Mutational analysis of a minibinder against FliS

The target is the flagellar secretion chaperone FliS from Rhodoferax sp.

Target sequence: MYLPIHSRAASSYSRVGVETSVLSASPHELISLLFNGVFETLSLAQCAIEQKDIATKGKAISKATRLISEGLKGGLSPDGGELTVQLTSLYDYCVGRLMHANLKNDTAAIEEVVKLIQPIASSWQAIRSDVTGGV

Starting minibinder sequence: MSIAEEFSKDLAKEGLKYIKDEEFIESLAEILDLDEKEKEKLKKKFKEIKETGADEDFLAGAGFIYAFFKGKSFEELREQVKKLLLSN

Folding the sequences together gives this model.
């Protein structure tokens, strides 16, 4: 359930929809919402660059950067050992690529970030799927 | 091998370290909101991985959960995600 039924109506209620989802989400669902937020803001940034909408681009890239750095990276435990170090390096690289995309209007840099994060999001989903038999 | 594939292998390797850790298995069941039947399937899945070889995607997910949730409260996570998703 990743797309609203009506884009105009969904835009009207997007804040309310997010608050409702967060209030009812399990811990796994909360992280799924975070990954979905990253991909949605990156897609918006790509569209904004294509439409030369500088204001939307800046807001979308800024939000994607905060979701990655404060959410995905900031959520890592310092006690996660080598994995925390490697994920931190990956997320820092992604933030740098998004800064480049913002400065140079480079959608290929955004595509690179999507490709780097997608396998992590897929692995996140796979662990639940195997034991629940469902979405 | 791409950078993304390298990280998937590293995530799986980390997950594999904790496959026998009962405390980790209980934490994982809580994070995934599993009932008792689903928790038994989780234990069976870990046993299968030991017998048949790695399920790389499953182990990578376990490794990520370990790195992300160690030392965090559920309420703290909910508030953080709410703040990030609703910010401008």
């Amino acid at each position: 359930m990743y797309l609203p039924i009506h884009s105009r109506a969904a835009s009207s209620y997007s804040r309310v929809g997010v608050e409702t989802s967060v209030l009812s989400a399990s811990p796994h669902e909360l992280i799924s919402l975070l990954f979905n937020g990253v991909f949605e803001t990156l897609s918006l940034a790509q569209c904004a660059i294509e439409q030369k909408d500088i204001a939307t681009k800046g807001k979308a890239i800024s939000k994607a950067t905060r979701l990655i750095s404060e959410g995905l990276k900031g959520g890592l435990s310092p006690d996660g050992g080598e994995l925390t170090v490697q994920l931190t390096s990956l997320y820092d690289y992604c933030v740098g690529r998004l800064m480049h995309a913002n400065l140079k209007n480079d959608t290929a840099a955004i595509e690179e970030v999507v490709k780097l994060i997608q396998p992590i999001a897929s692995s996140w989903q796979a662990i639940r799927s195997d034991v629940t038999g469902g979405v | 091998m791409s950078i993304a594939e390298e990280f998937s292998k590293d995530l799986a390797k980390e997950g594999l370290k904790y496959i026998k850790d009962e405390e980790f298995i209980e934490s994982l069941a809580e994070i995934l909101d599993l009932d008792e039947k689903e928790k038994e399937k989780l234990k069976k899945k870990f046993k299968e991985i030991k017998e048949t070889g790695a399920d790389e995607d499953f182990l990578a997910g376990a490794g990520f959960i370990y790195a992300f949730f160690k030392g965090k409260s559920f309420e703290e996570l909910r508030e953080q995600v709410k703040k990030l998703l609703l910010s401008n």

Every structure and outcome here reflects a computational prediction of the interface, and none is a laboratory measurement.

The first design combines S8L, E30K and A67I, in binder helices 1, 2 and 4, and its predicted interaction gains strength over the starting design. L8 rests against target P119, which serine only grazed, while K30 makes a marginal new contact with P27. I67 keeps the backbone hydrogen bond to target S77 and covers G80 as well as L83. The added nonpolar surface may explain the gain, although no mutation is isolated. This design becomes the incumbent.

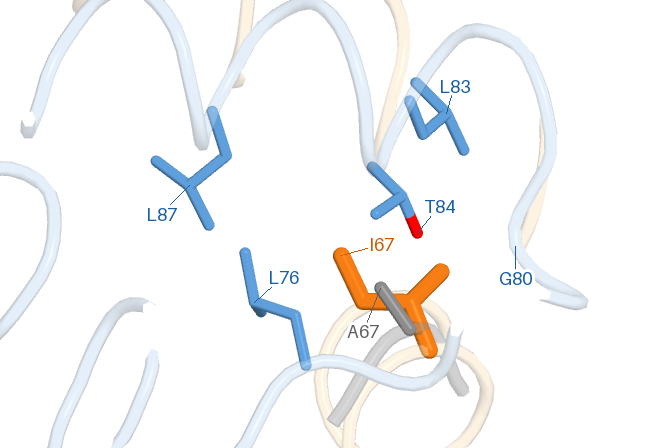
A67I beside target L76, G80, L83, T84 and L87, with the old side chain gray, the new one orange and target residues blue. These views use one predicted model apiece and draw its polar contacts as dashes; the text follows the consensus of the predictions, so the two can differ.

Predicted affinity following F64L in helix 4, L77Y in helix 5 and S87T in the terminal loop is about unchanged. L64 trades target L87 for S123. Y77 retains target L30 and I31, reaches G75 and hydrogen bonds to the G71 backbone, whereas T87 loses serine's hydrogen bond to R66. Gains and losses may cancel, and the incumbent stays.

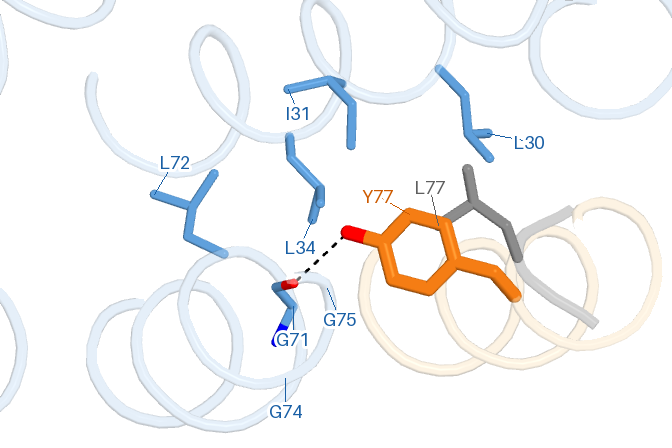
L77Y with target L30, I31, G71 and G75.

D10E, I31V and F64L, in helices 1, 2 and 4, are together predicted to be better. E10 gives up a hydrogen bond to target Q86, and V31 preserves the packing and backbone hydrogen bond with H28. L64 again lies against target I120, S123 and W124, while binder L8 now reaches I120. A closer fit on this largely nonpolar patch is possible, but the contacts do not single out a cause. All three mutations enter the incumbent.

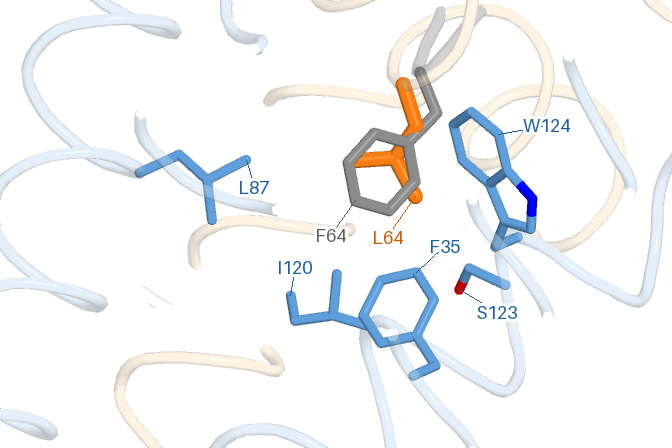
F64L with target L87, I120, S123 and W124.

With I65V in helix 4 and F74D and L77K in helix 5, the modelled binder plausibly binds worse. V65 keeps target W124 but releases H28 and I127, and D74 remains against P27. K77 largely withdraws from target P27, L30 and I31, where leucine packed. Placing charges on this hydrophobic patch is a possible cause, and the design is set aside.

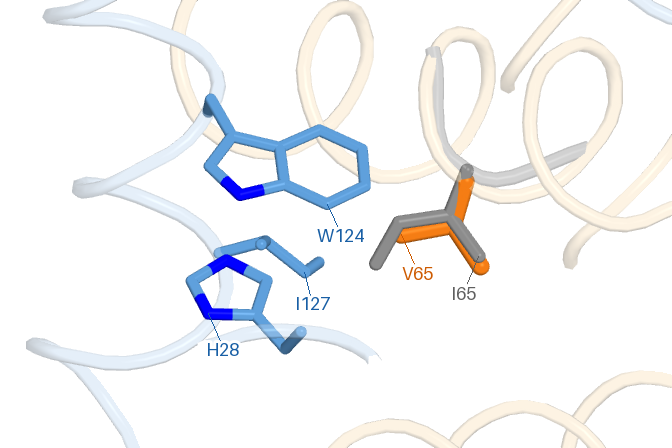
I65V with target H28, W124 and I127.

The Q80I variant, altered in helix 5, loses predicted strength against the incumbent. Glutamine hydrogen bonds to the backbone of target E70, whereas isoleucine has no polar side-chain group and only brushes that residue. The missing bond probably accounts for the loss.

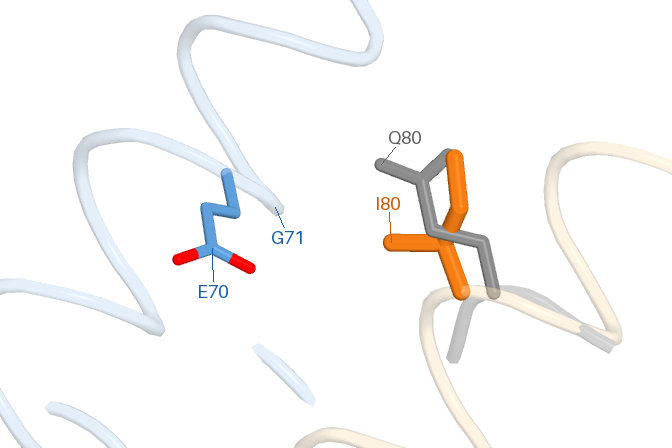
Q80I with target E70 and G71.

Computed affinity following K30M in helix 2, D55K in the loop before helix 4 and L86R in helix 5 is lower. M30 remains marginal to the interface. K55 replaces a like-charge approach to target D130 with a salt bridge, but binder K45 loses its own bridge to D130, so the net benefit may be small. R86 gives up leucine's contact with target E19 despite their opposite charges, and binder S87 loses its backbone hydrogen bond to K63.

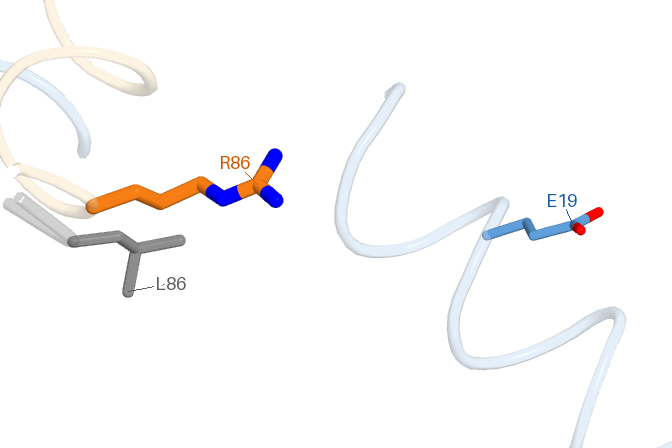
L86R with target E19.

For D33G in the loop after helix 2, D57S in helix 4 and N88D at the C-terminus, the prediction is worse. Positions 33 and 57 make only glancing contacts before and after. D88 loses the backbone hydrogen bond that asparagine made to target R66, the clearest change at the interface, although a more flexible loop at G33 could also contribute.

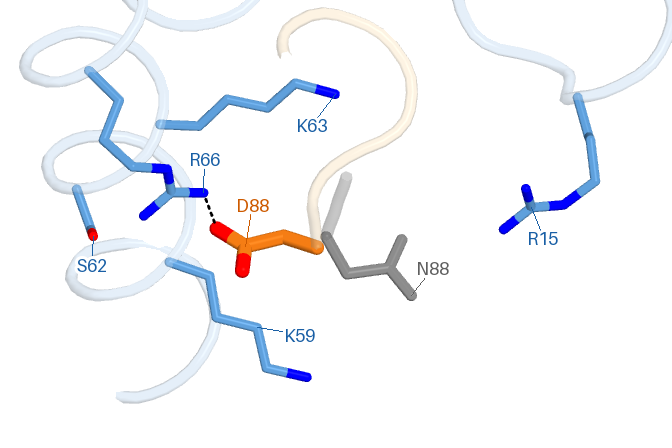
N88D with target R15, K63 and R66.

With E10K, V31R and F58Y in helices 1, 2 and 4, the binder is expected to bind less well. K10 gains contact with target Q86, and Y58 meets I127 and D130 as phenylalanine did. R31, however, loses both the packing and the backbone hydrogen bond that valine made with target H28, and binder L28 leaves I127. This suggests that helix 2 sits less well with a long, charged residue here.

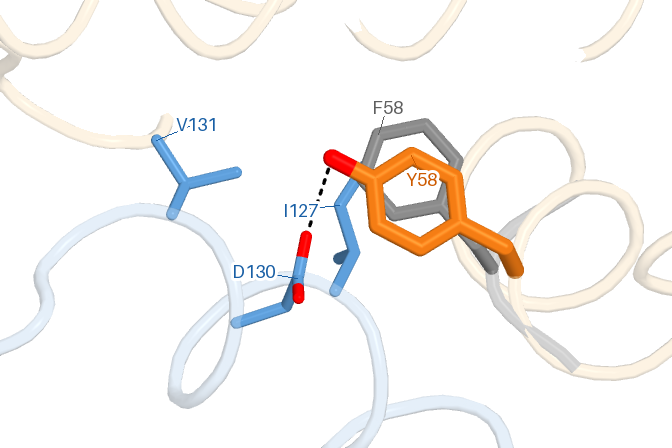
F58Y with target I127, D130 and V131.

The variant carrying A4G, I65Y and Q80L, in helices 1, 4 and 5, loses a great deal of predicted strength. G4 nearly loses target L116, Y65 keeps only W124, and L80 cannot hydrogen bond to the E70 backbone. Binder L8 and F68 also separate from target I120 and W124, respectively. The large drop probably reflects damage at several sites.

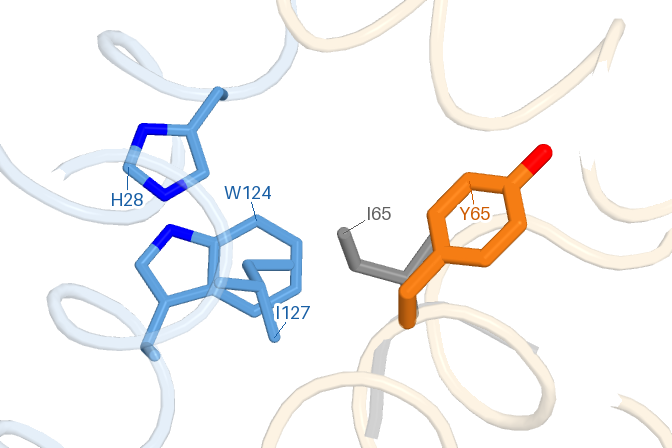
I65Y with target H28, W124 and I127.

Predicted affinity following L86I, near the end of helix 5, is lower. Isoleucine reaches target R15 and V18 in addition to E19, but binder K82 leaves V22 and binder S87 loses its hydrogen bonds to K63 and R66. The β-branched side chain may shift the helix end, gaining local contact at the expense of its neighbors.

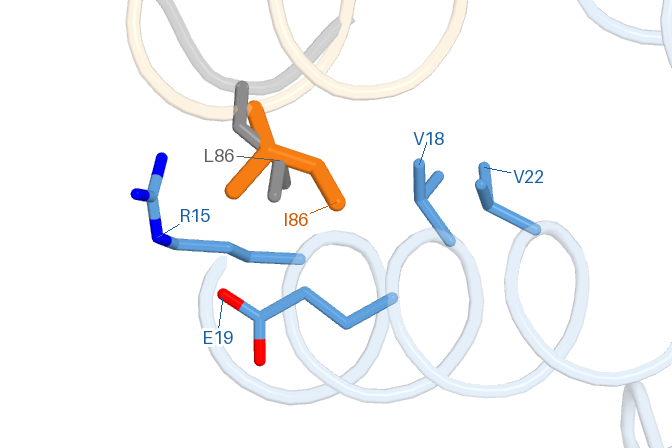
L86I with target R15, V18, E19 and V22.

L34Y in the loop after helix 2, I65F in helix 4 and L86M in helix 5 are jointly predicted to be worse. Y34 retains target V131. M86 adds contact with R15 and V18 and a backbone hydrogen bond to R15, and binder K82 forms a salt bridge with E19. Against these gains, F65 keeps only target W124, and binder V31 loses its backbone hydrogen bond to H28. An aromatic ring at 65 may crowd this region, but its effect is not isolated.

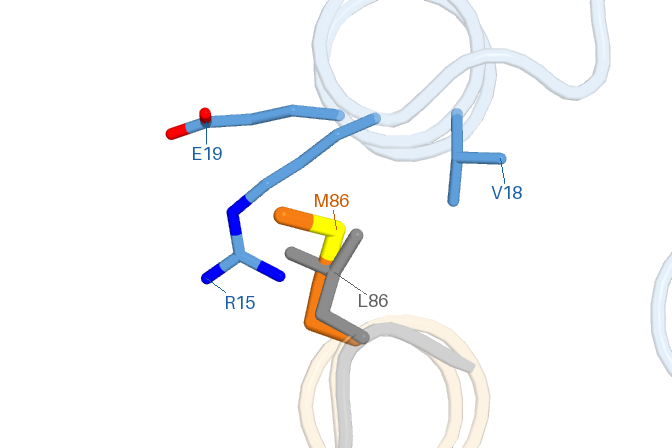
L86M with target R15, V18 and E19.

With L77K alone in helix 5, the binder plausibly binds worse in the prediction. Lysine turns to target G75 and hydrogen bonds to its backbone, abandoning P27, L30 and I31. The polar bond apparently cannot replace hydrophobic packing, consistent with the earlier Y77 design, which retained L30 and I31 and held level.

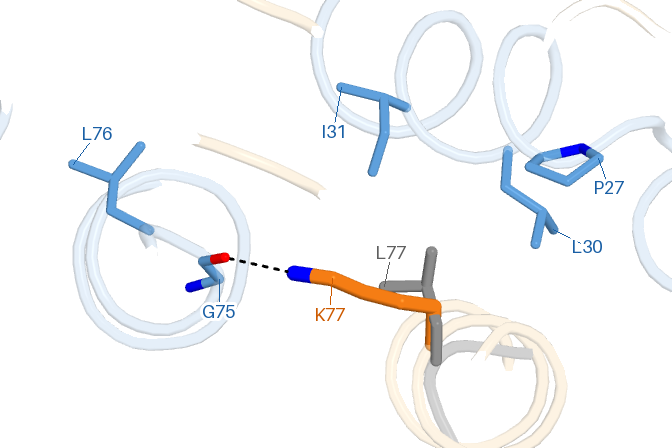
L77K with target P27, L30, I31 and G75.

The interaction modelled for E14F, L32I and L77H, in helices 1, 2 and 5, is weaker than the incumbent's. F14 stays against target L83, and I32 keeps H28 while exchanging packing for a backbone hydrogen bond at R128. H77 moves toward target G71, G74 and G75, and binder R78 loses its hydrogen bonds to the V22 and L23 backbones. Leaving the L30 and I31 patch again seems costly, even with a new bond from H77 to the G71 backbone.

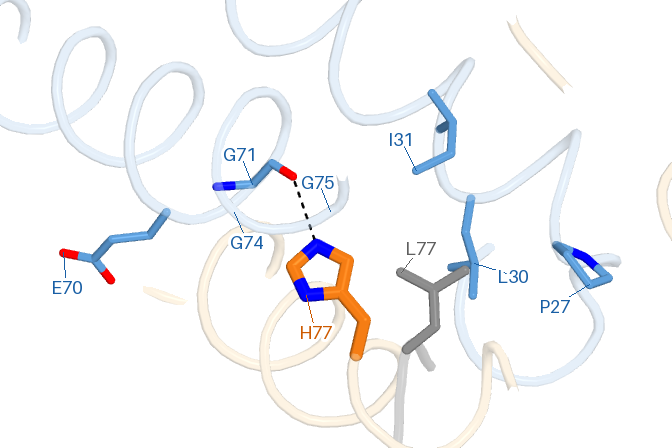
L77H with target L30, I31, G71, G74 and G75.

Computed affinity following E38W in helix 3 is lower. Tryptophan meets the same target residues as glutamate, V131 and T132, while binder K41 loses V131. The ring reaches no new partner and may displace its neighbor.

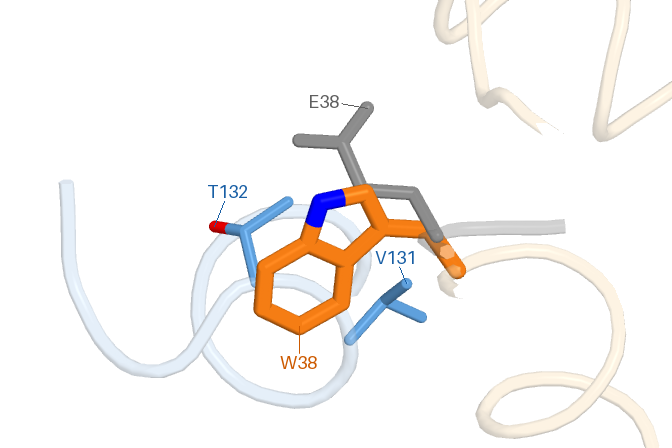
E38W with target V131 and T132.

For I65V alone in helix 4, the prediction is better. Valine retains target W124 but releases H28 and I127, and binder F68 loses L72. The contacts do not explain the gain. Tyrosine and phenylalanine also kept only W124, so the smaller size of valine may be what helps. The earlier loss with I65V thus probably arose from its companion mutations, and V65 enters the incumbent.

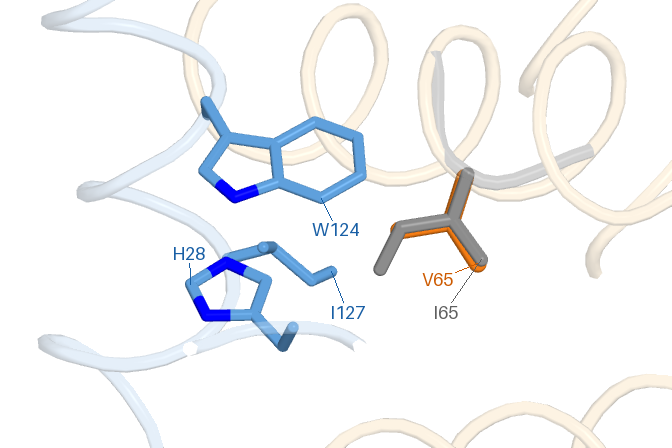
I65V with target H28, W124 and I127.

With F68M in helix 4, the binder is expected to bind about as well as the incumbent. Methionine keeps target I31, L76 and W124 and loses G75, while binder L77 gains P27. A flexible hydrophobic chain appears able to stand in for the ring, but the mutation is not retained.

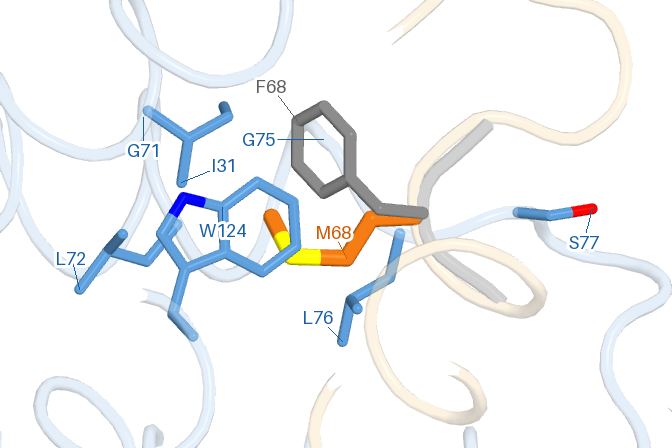
F68M with target I31, G75, L76 and W124.

The K82R variant, altered in helix 5, roughly keeps the predicted strength of the incumbent. Arginine preserves contact with target V22 and adds a salt bridge to E19. Solvent exposure may limit the value of this ion pair, and K82 stays.

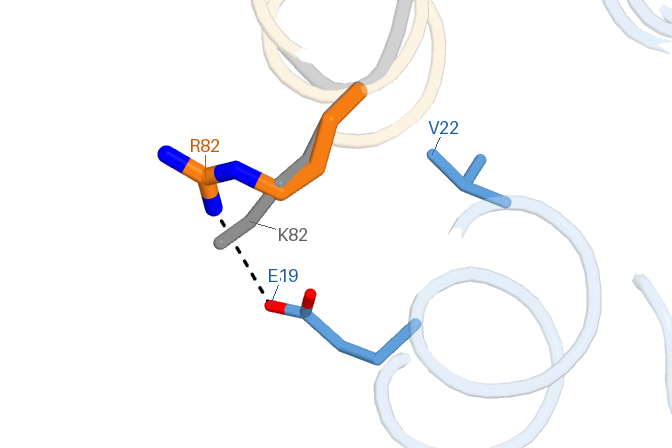
K82R with target E19 and V22.

Predicted affinity following F68M in helix 4 with F74D and L86I in helix 5 is lower. M68 shifts from target I31 and G75 toward F35 and L87, D74 stays against P27, and I86 keeps E19 but loses R15 and V18. Binder F69 also leaves target W124. Because F68M alone was neutral and L86I alone was unfavorable, L86I is a likely contributor, while the share of F74D is unresolved.

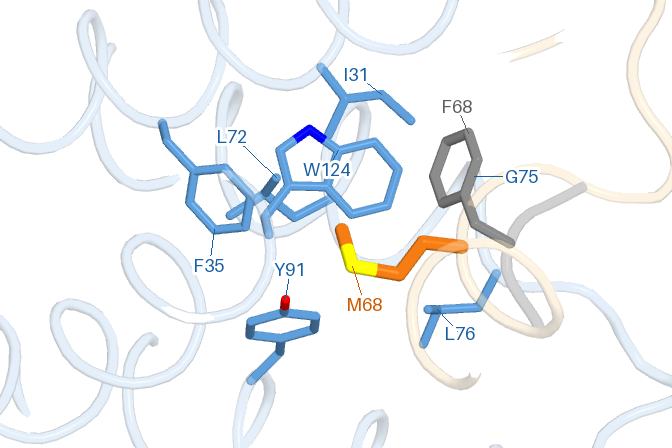
F68M with target I31, F35, L76 and W124.

The best design overall is the incumbent formed by I65V, which carries S8L, D10E, E30K, I31V, F64L, I65V and A67I. It is predicted to bind far better than the starting design, with a confidently modelled interface.

Final sequence: MSIAEEFLKELAKEGLKYIKDEEFIESLAKVLDLDEKEKEKLKKKFKEIKETGADEDFLAGAGLVYIFFKGKSFEELREQVKKLLLSN

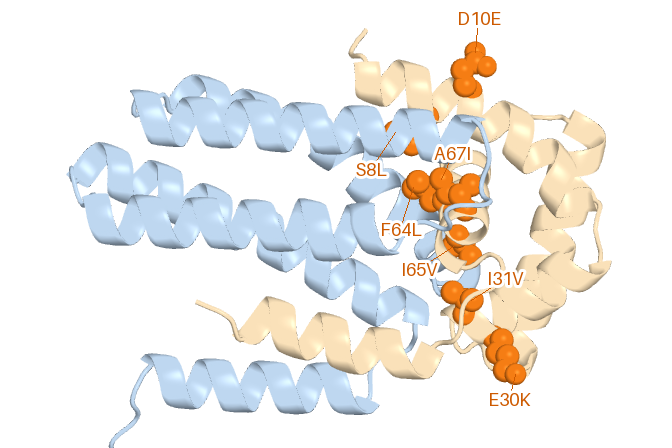
The final complex, with the target pale blue, the binder pale orange and side chains that differ from the start shown as orange spheres.

The predictions favor a hydrophobic center with closely matched side-chain sizes. Binder L64, V65, F68 and F69 gather around target W124, with valine preferred at 65 and methionine tolerated at 68. Binder F7, L8 and L11 cover target L83, L87, P119 and I120, and position 77 favors a side chain that stays on target L30 and I31.

Around this center, the predictions favor keeping the hydrogen bonds from binder Q80 to target E70, V31 to H28, I67 to S77 and R78 to the V22 and L23 backbones, along with the salt bridge from K45 to D130. Leucine at 86 appears to support the bonds from binder S87 to target K63 and R66. Single mutations argue against lysine at 77, isoleucine at 80 or 86 and tryptophan at 38. Combined mutations argue less firmly against aromatics at 65, arginine at 31 and aspartate at 74 or 88. An added salt bridge or contact brings no dependable predicted gain, especially when it displaces an existing one.